# Mutating a minibinder against a Dyadobacter histidine phosphotransferase

A histidine, the residue that gives this protein family its name, sits on a largely helical face of the target, a histidine phosphotransferase from Dyadobacter. A 92-residue minibinder is modelled against this face. All structures and changes in binding described here come from computation, and none is measured.

Target sequence: MALNLNPALDLAYIDQAYGDDPVILYMIFDAFLSDSLPRWRALELALETDNKKEAASIVHGLKPSFTMAGLTGIRPRVEILERAIKDNETNDALMNMYVEINTDINVFLPILEEESARLKAM

Starting binder sequence: NNNIEEEEYKALSLEEQIEFLERLLPAIKRIAKRYERIFLEALEKRFEETGDEEEYEADVAGDLANHRRIERIILDVINALIAEVKFRLALQ

Computed backbone of the complex, before any changes:
């Protein structure tokens, strides 16, 4: 890849979707960090307060954001969480799923921040 | 650690900065159309594999809504930058 993106991201998908444009890519990464991530954190609150209607609405809207940012492996796990919410599974089970996914999202955050900063400086 | 592109942008006149930023708007729209085609094709293939029409329709609606949300955020950032540069130009 001419951009030398971090291989933890889905490089084949990013190339297919966005090509080799550093400006477009850092704007995509910045939108994830500034908009999608706060919505993901709002999902935690909705689950903690047992607001399953709100939780289902939030998670449904967030599924594609992971794909857009090149975190294509996260989307299927978020789909499982969405189904669990809609199936009215226990709050403990839902929070365990959320925490497990969130742990891996947190590994990606510094990667997205570093790539956004690097692409912006190009 | 070279900021050559940033220095080149800063060396542009304010009018040239506006022109550069305005060229980004149609580029974003072109990329958005390409991305839309890609995810719709992926959802259609998944529907062919599963036969789950309800899931397919929900995913299309959700993916389109999120796509439009993210596109709007990016366009709003660019338009805000254009407005700032135009304001600075008017003060000259």
């Amino acid at each position: 890849m001419a951009l030398n993106l971090n291989p933890a991201l889905d490089l084949a998908y990013i190339d297919q979707a966005y090509g080799d444009d550093p400006v477009i890519l850092y704007m995509i990464f910045d939108a994830f960090l500034s908009d999608s991530l706060p919505r993901w954190r709002a999902l935690e609150l909705a689950l903690e307060t047992d607001n399953k209607k709100e939780a289902a609405s939030i998670v449904h809207g967030l599924k594609p954001s992971f794909t857009m940012a090149g975190l294509t492996g996260i989307r299927p796990r978020v789909e499982i969480l969405e189904r669990a919410i809609k199936d009215n599974e226990t709050n403990d089970a839902l929070m365990n799923m959320y925490v497990e996914i969130n742990t891996d999202i947190n590994v990606f955050l510094p990667i997205l921040e570093e790539e956004s900063a690097r692409l912006k400086a190009m | 650690n070279n900021n050559i592109e940033e220095e080149e942008y800063k060396a542009l006149s304010l009018e040239e900065q506006i022109e550069f930023l305005e060229r980004l708007l149609p580029a974003i729209k072109r990329i958005a159309k390409r991305y839309e085609r890609i995810f719709l094709e992926a959802l259609e293939k998944r529907f062919e594999e599963t036969g789950d029409e309800e899931e397919y329709e929900a995913d299309v609606a959700g993916d389109l809504a999120n796509h439009r949300r993210i596109e709007r955020i990016i366009l709003d950032v660019i338009n805000a930058l254009i407005a700032e540069v135009k304001f600075r130009l008017a003060l000259q």

Each round mutates the best design so far and is compared with it.

## Round 1: glutamate 6 to proline

Binder Glu6, in the first helix, has no steady contact with the target. Proline here brings a large predicted loss and is dropped. The variant cannot be placed reliably on the target, which the original contacts do not explain.

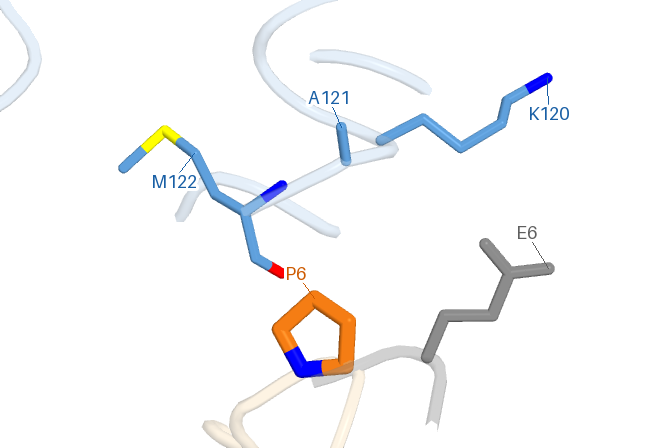
Glutamate 6 to proline, overlaid on the earlier pose, with the old side chain gray, the new one orange, and target Lys120, Ala121 and Met122 blue. Only one of the repeated predictions is pictured each time, with dashes for its possible hydrogen bonds; the text counts only contacts that most of the models share.

## Round 2: arginine 34 to tryptophan

Arg34, in the binder's second helix, hydrogen-bonds to the backbone of target Ala17. The mutant ranks far worse and has no dependable docking position. A rigid indole may be unable to reach the backbone as flexible arginine does.

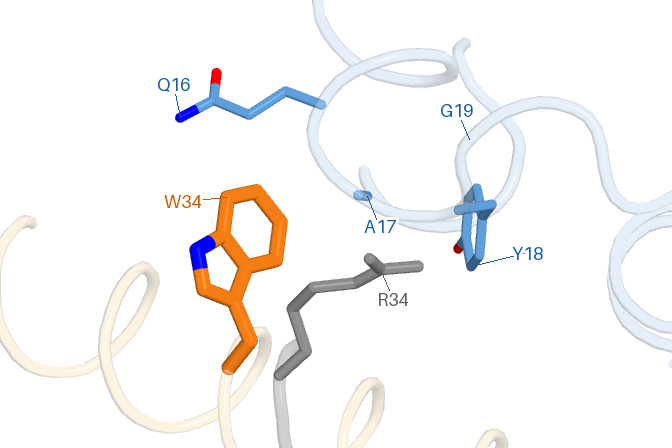
Arginine 34 to tryptophan, beside target Gln16, Ala17 and Tyr18.

## Round 3: glycine 62 to tyrosine

In the binder's third helix, Gly62 only grazes target His60 and Pro64. Predicted affinity falls sharply with tyrosine, and the complex becomes uncertain. The helices probably approach too closely here to admit an aromatic ring.

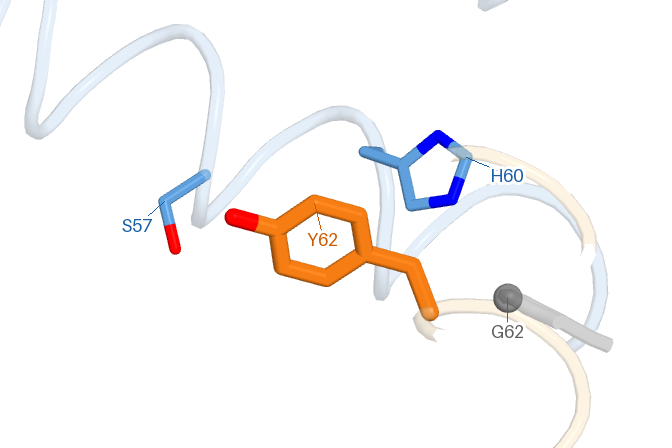
Glycine 62 to tyrosine, with target Ser57 and His60.

## Round 4: asparagine 66 to arginine

One turn along, binder Asn66 hydrogen-bonds to target Arg39 and Ser65 and rests against Pro64. Arginine is expected to hurt badly. No clear binding arrangement emerges, plausibly because a long, positive side chain is both crowded and repelled by target Arg39.

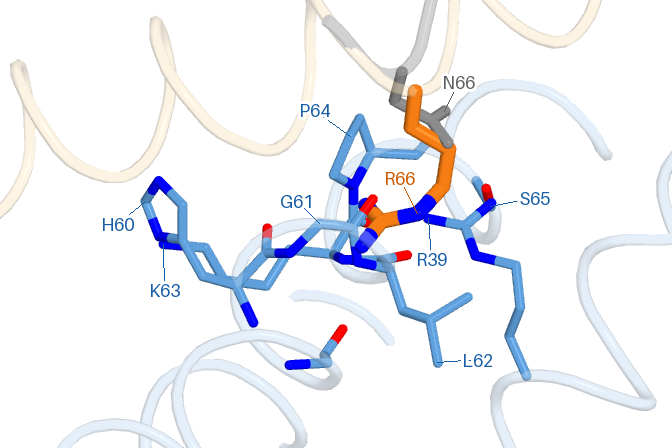
Asparagine 66 to arginine, overlaid on the earlier pose near target Arg39, Pro64 and Ser65.

## Round 5: isoleucine 78 to leucine

Binder Ile78, further along the third helix, lies against target Met27. Leucine ranks far worse, and its contacts cannot be assigned. Both residues are hydrophobic and equal in size, so the position of the branch may matter.

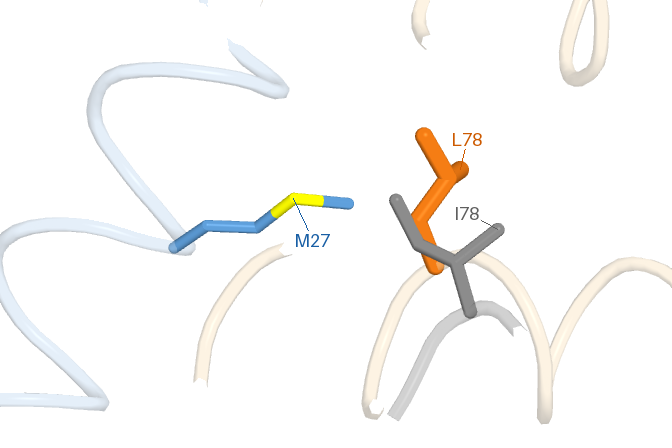
Isoleucine 78 to leucine, next to target Met27.

## Round 6: aspartate 63 to glutamine

Asp63, on the binder's third helix, forms a salt bridge with target Arg75 and touches Pro64. The result is a large predicted loss, with no trustworthy placement. Neutral glutamine cannot preserve the charge pair, a likely cause.

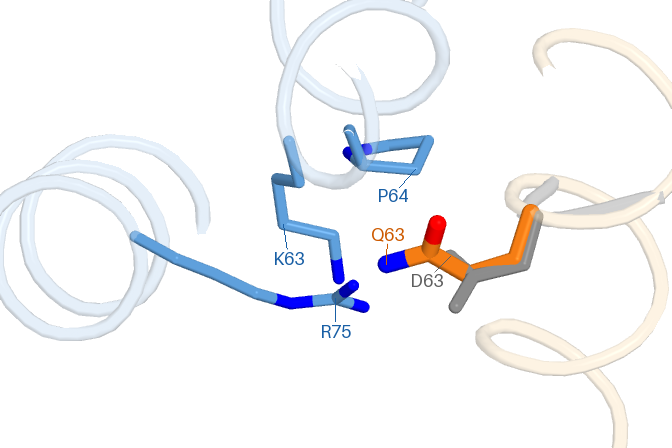
Aspartate 63 to glutamine, overlaid on the earlier pose with target Lys63, Pro64 and Arg75.

## Round 7: isoleucine 73 to arginine

Binder Ile73 leans on target Asp35 from the third helix. Although arginine could in principle pair with that acid, predicted affinity drops steeply and the docking is unresolved. Positive charge may be unwelcome so near binder Arg69 and target Arg39.

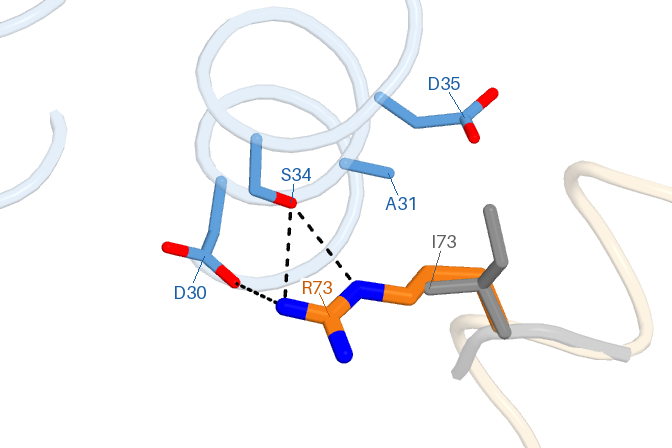
Isoleucine 73 to arginine, near target Ala31, Ser34 and Asp35.

## Round 8: asparagine 3 to valine, arginine 34 to histidine, aspartate 63 to tyrosine, isoleucine 74 to histidine

Asn3, in the binder's opening loop, has no lasting target contact. Binder Arg34 bonds to the target's Ala17 backbone, binder Asp63 meets target Arg75 and Pro64, and binder Ile74 sits against target Met27 and Ile28. Together the mutations rank far worse and yield no reliable complex. Polar pairing and hydrophobic packing may both suffer, but no single mutation can be blamed.

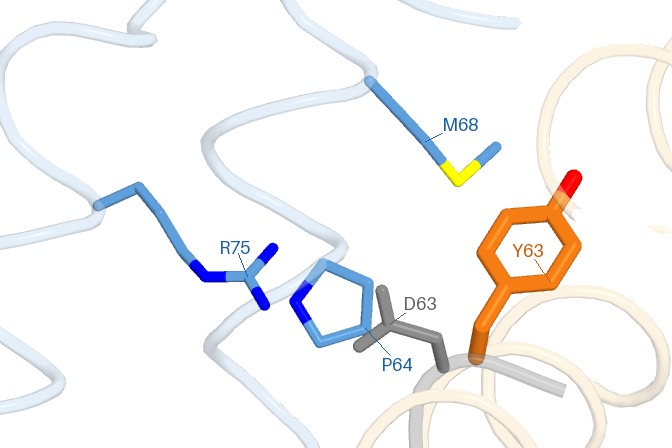
Aspartate 63 to tyrosine, with target Pro64, Met68 and Arg75.

## Round 9: arginine 69 to glutamine

Arg69, in the binder's third helix, makes a salt bridge to target Asp35 while lying against the like-charged target Arg39. Glutamine is expected to hurt greatly, leaving the binder's position uncertain. The bridge is probably worth more than relief from the repulsion.

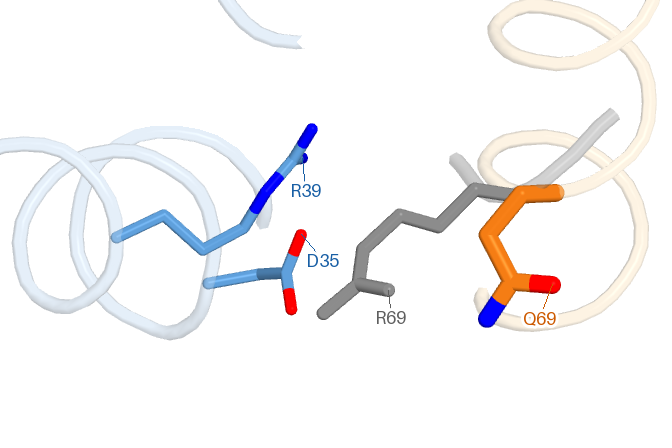
Arginine 69 to glutamine, overlaid on the earlier pose beside target Asp35 and Arg39.

## Round 10: isoleucine 78 to methionine

This mutation returns to binder Ile78 and its contact with target Met27. Methionine gives a large predicted loss and no settled pose, so the starting design remains the best so far. Taken with leucine, this suggests that isoleucine's compact, beta-branched shape matters beyond its hydrophobicity.

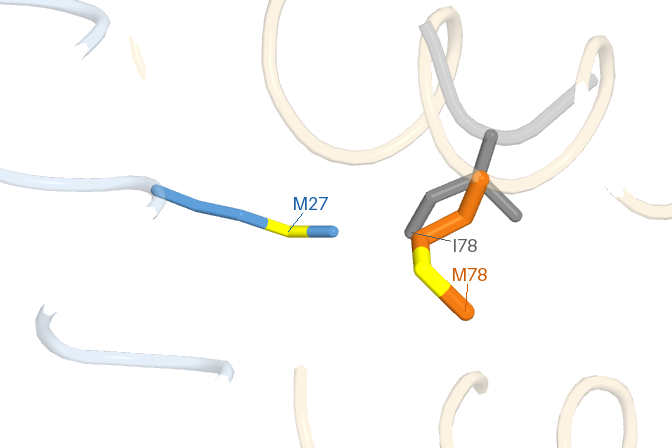
Isoleucine 78 to methionine, next to target Met27.

## Round 11: asparagine 66 to glutamate

Binder Asn66 offers a neutral amide to target Arg39 and Ser65, beside Pro64. Predicted affinity rises with glutamate, which is carried forward. Glu66 keeps the Ser65 hydrogen bond and Pro64 contact and now forms a salt bridge with Arg39. That attraction appears to outweigh the nearby negative charge of target Asp35.

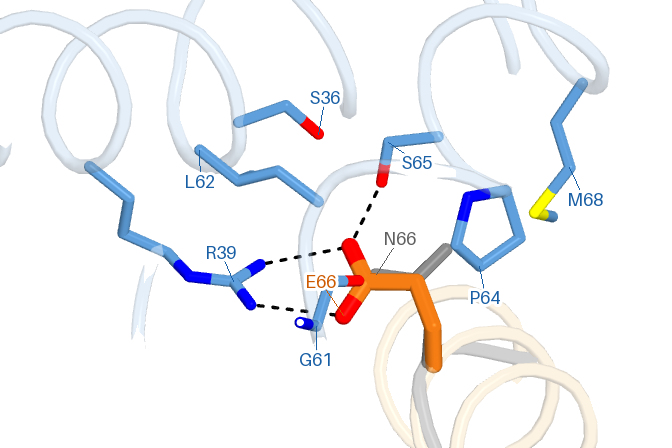
Asparagine 66 to glutamate, among target Arg39, Pro64 and Ser65.

## Round 12: histidine 67 to isoleucine

The neighbouring binder residue, His67, just brushes target Met68. Isoleucine ranks better and joins the best design so far. Its own contact with Met68 stays marginal. Elsewhere, binder Tyr35 gains packing and a hydrogen bond with target Tyr18, and binder Leu24 reaches target Ile24, while contacts from binder Glu5 to target Met122 and binder Ile38 to target Ala17 disappear. The benefit may be indirect, through a shift in how the helices settle.

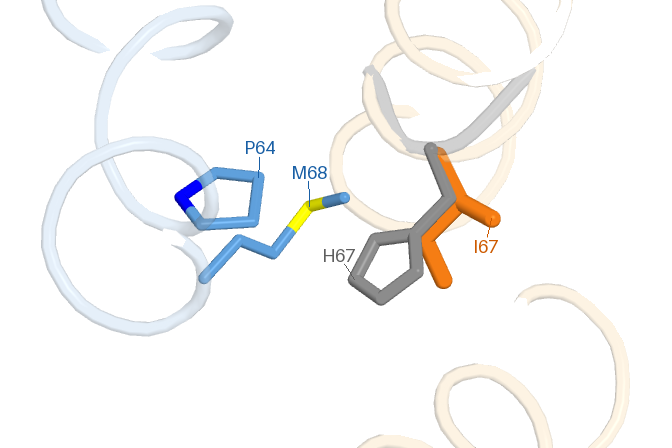
Histidine 67 to isoleucine, with target Pro64 and Met68.

## Round 13: isoleucine 28 to asparagine

Ile28, in the binder's second helix, touches target Ile24. The ranking is essentially unchanged, and isoleucine stays. Asn28 makes no steady contact, but the binder's opening loop picks up target Asp20, Asp21 and Pro22. Either the lost packing matters little or the loop compensates.

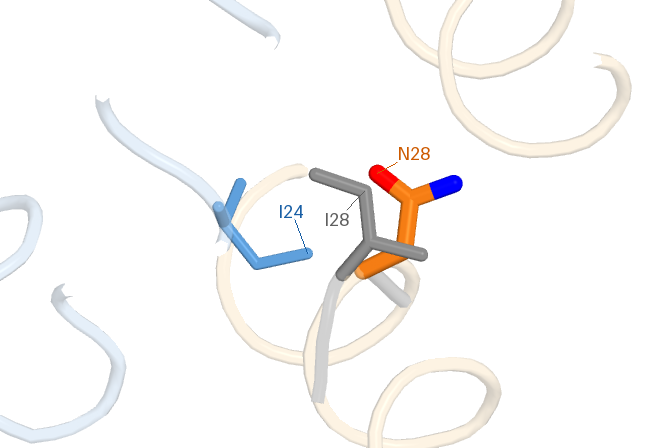
Isoleucine 28 to asparagine, near target Ile24.

## Round 14: glutamate 66 to glutamine

Binder Glu66 pairs with target Arg39 and contacts Pro64 and Ser65. Its neutral counterpart brings a predicted loss and is not kept. Gln66 hydrogen-bonds to Arg39 and Ser65 but has no salt bridge, and the bridge from binder Glu55 to target Arg83 also goes. With side-chain length unchanged, charge is the likely difference.

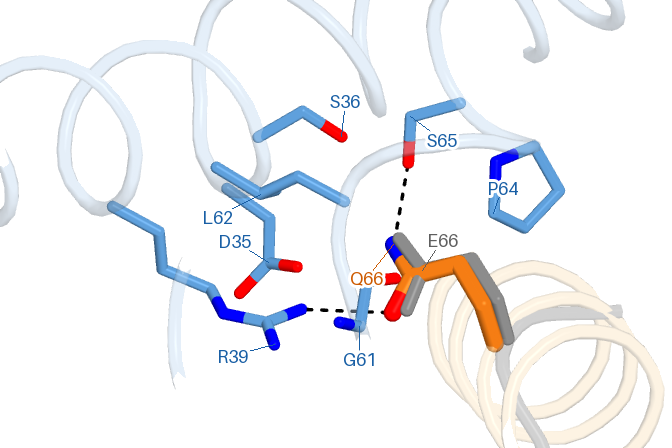
Glutamate 66 to glutamine, with target Asp35, Arg39, Pro64 and Ser65.

## Round 15: glutamate 66 to aspartate

This mutation shortens binder Glu66 while keeping the charge that faces target Arg39. It is expected to hurt, so glutamate stays. Asp66 retains the salt bridge, touches target Gly61 and Pro64, and bonds to both the side chain and backbone of target Ser65. These contacts do not explain the loss, though glutamate's reach may allow better geometry.

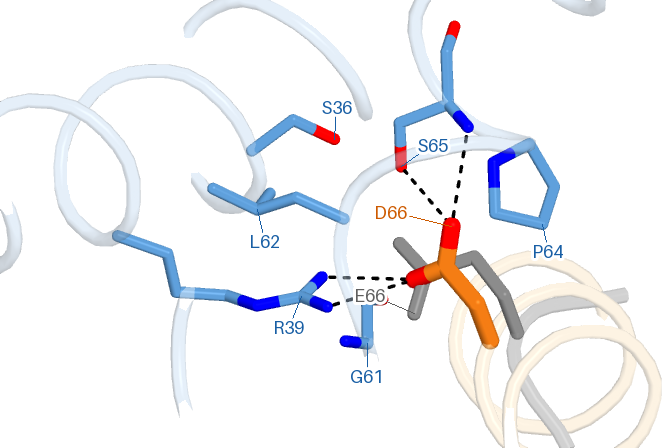
Glutamate 66 to aspartate, with target Arg39, Gly61, Pro64 and Ser65.

## Round 16: glutamate 6 to proline, isoleucine 28 to leucine, tyrosine 35 to phenylalanine, alanine 58 to leucine

Binder Glu6 has no steady partner, and binder Ile28 touches target Ile24. Binder Tyr35 nestles among target Tyr13, Ala17, Tyr18 and Met68, hydrogen-bonding to Tyr18. The backbone of Ala58, in the binder's third helix, bonds to target His60. The combination gives a predicted gain, and all four mutations are kept.

Pro6 now rests on target Ala121 and Met122. Leu28 and Leu58 preserve their predecessors' contacts, and Phe35 fills the same patch without the hydrogen bond. The binder's opening loop gains contacts with target Asp21 and Pro22, plus a salt bridge from Glu5 to target Arg118. No mutation can be credited alone. Since Pro6 by itself ranks far worse in round 1, its effect probably depends on the surrounding sequence.

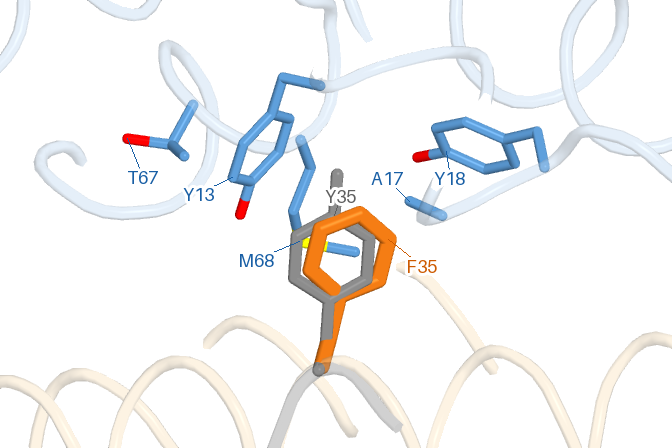
Tyrosine 35 to phenylalanine, among target Tyr13, Ala17, Tyr18 and Met68.

## The resulting design

The round 16 design is the best overall and ranks far better than the start. It carries Pro6, Leu28, Phe35, Leu58, Glu66 and Ile67.

Final binder sequence: NNNIEPEEYKALSLEEQIEFLERLLPALKRIAKRFERIFLEALEKRFEETGDEEEYELDVAGDLAEIRRIERIILDVINALIAEVKFRLALQ

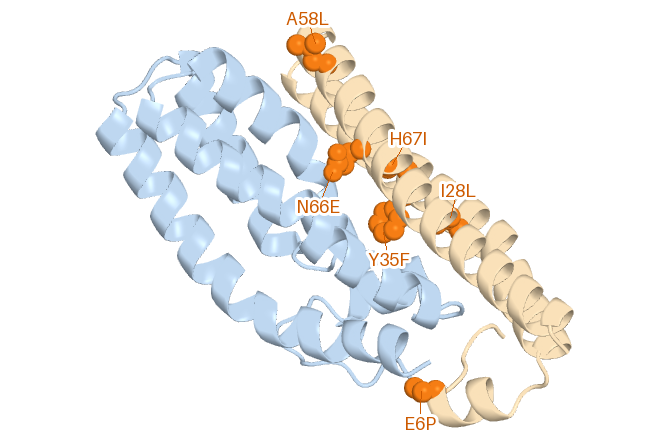
The whole final complex, with the target pale blue, the binder pale orange, and side chains that differ from the start as orange spheres.

## What this target wants from a binder

The predictions favor matched charges along the binder's third helix: Asp63 facing target Arg75, Glu66 facing target Arg39, and Arg69 facing target Asp35. Position 66 is the best tested, and appears to need both negative charge and glutamate's length.

Hydrophobic packing supports these pairs in the modelled complex. Binder position 35 holds an aromatic ring against target Tyr13, Tyr18 and Met68, while binder Ile74 and Ile78 cover target Met27. Isoleucine is favored over leucine or methionine at 78, and over histidine at 67. Position 28 is more tolerant.

The predictions argue against neutralizing binder positions 63, 66 or 69, placing arginine at 66 or 73, and putting a bulky ring in place of Arg34 or of Gly62, where the binder passes close to the target's His60.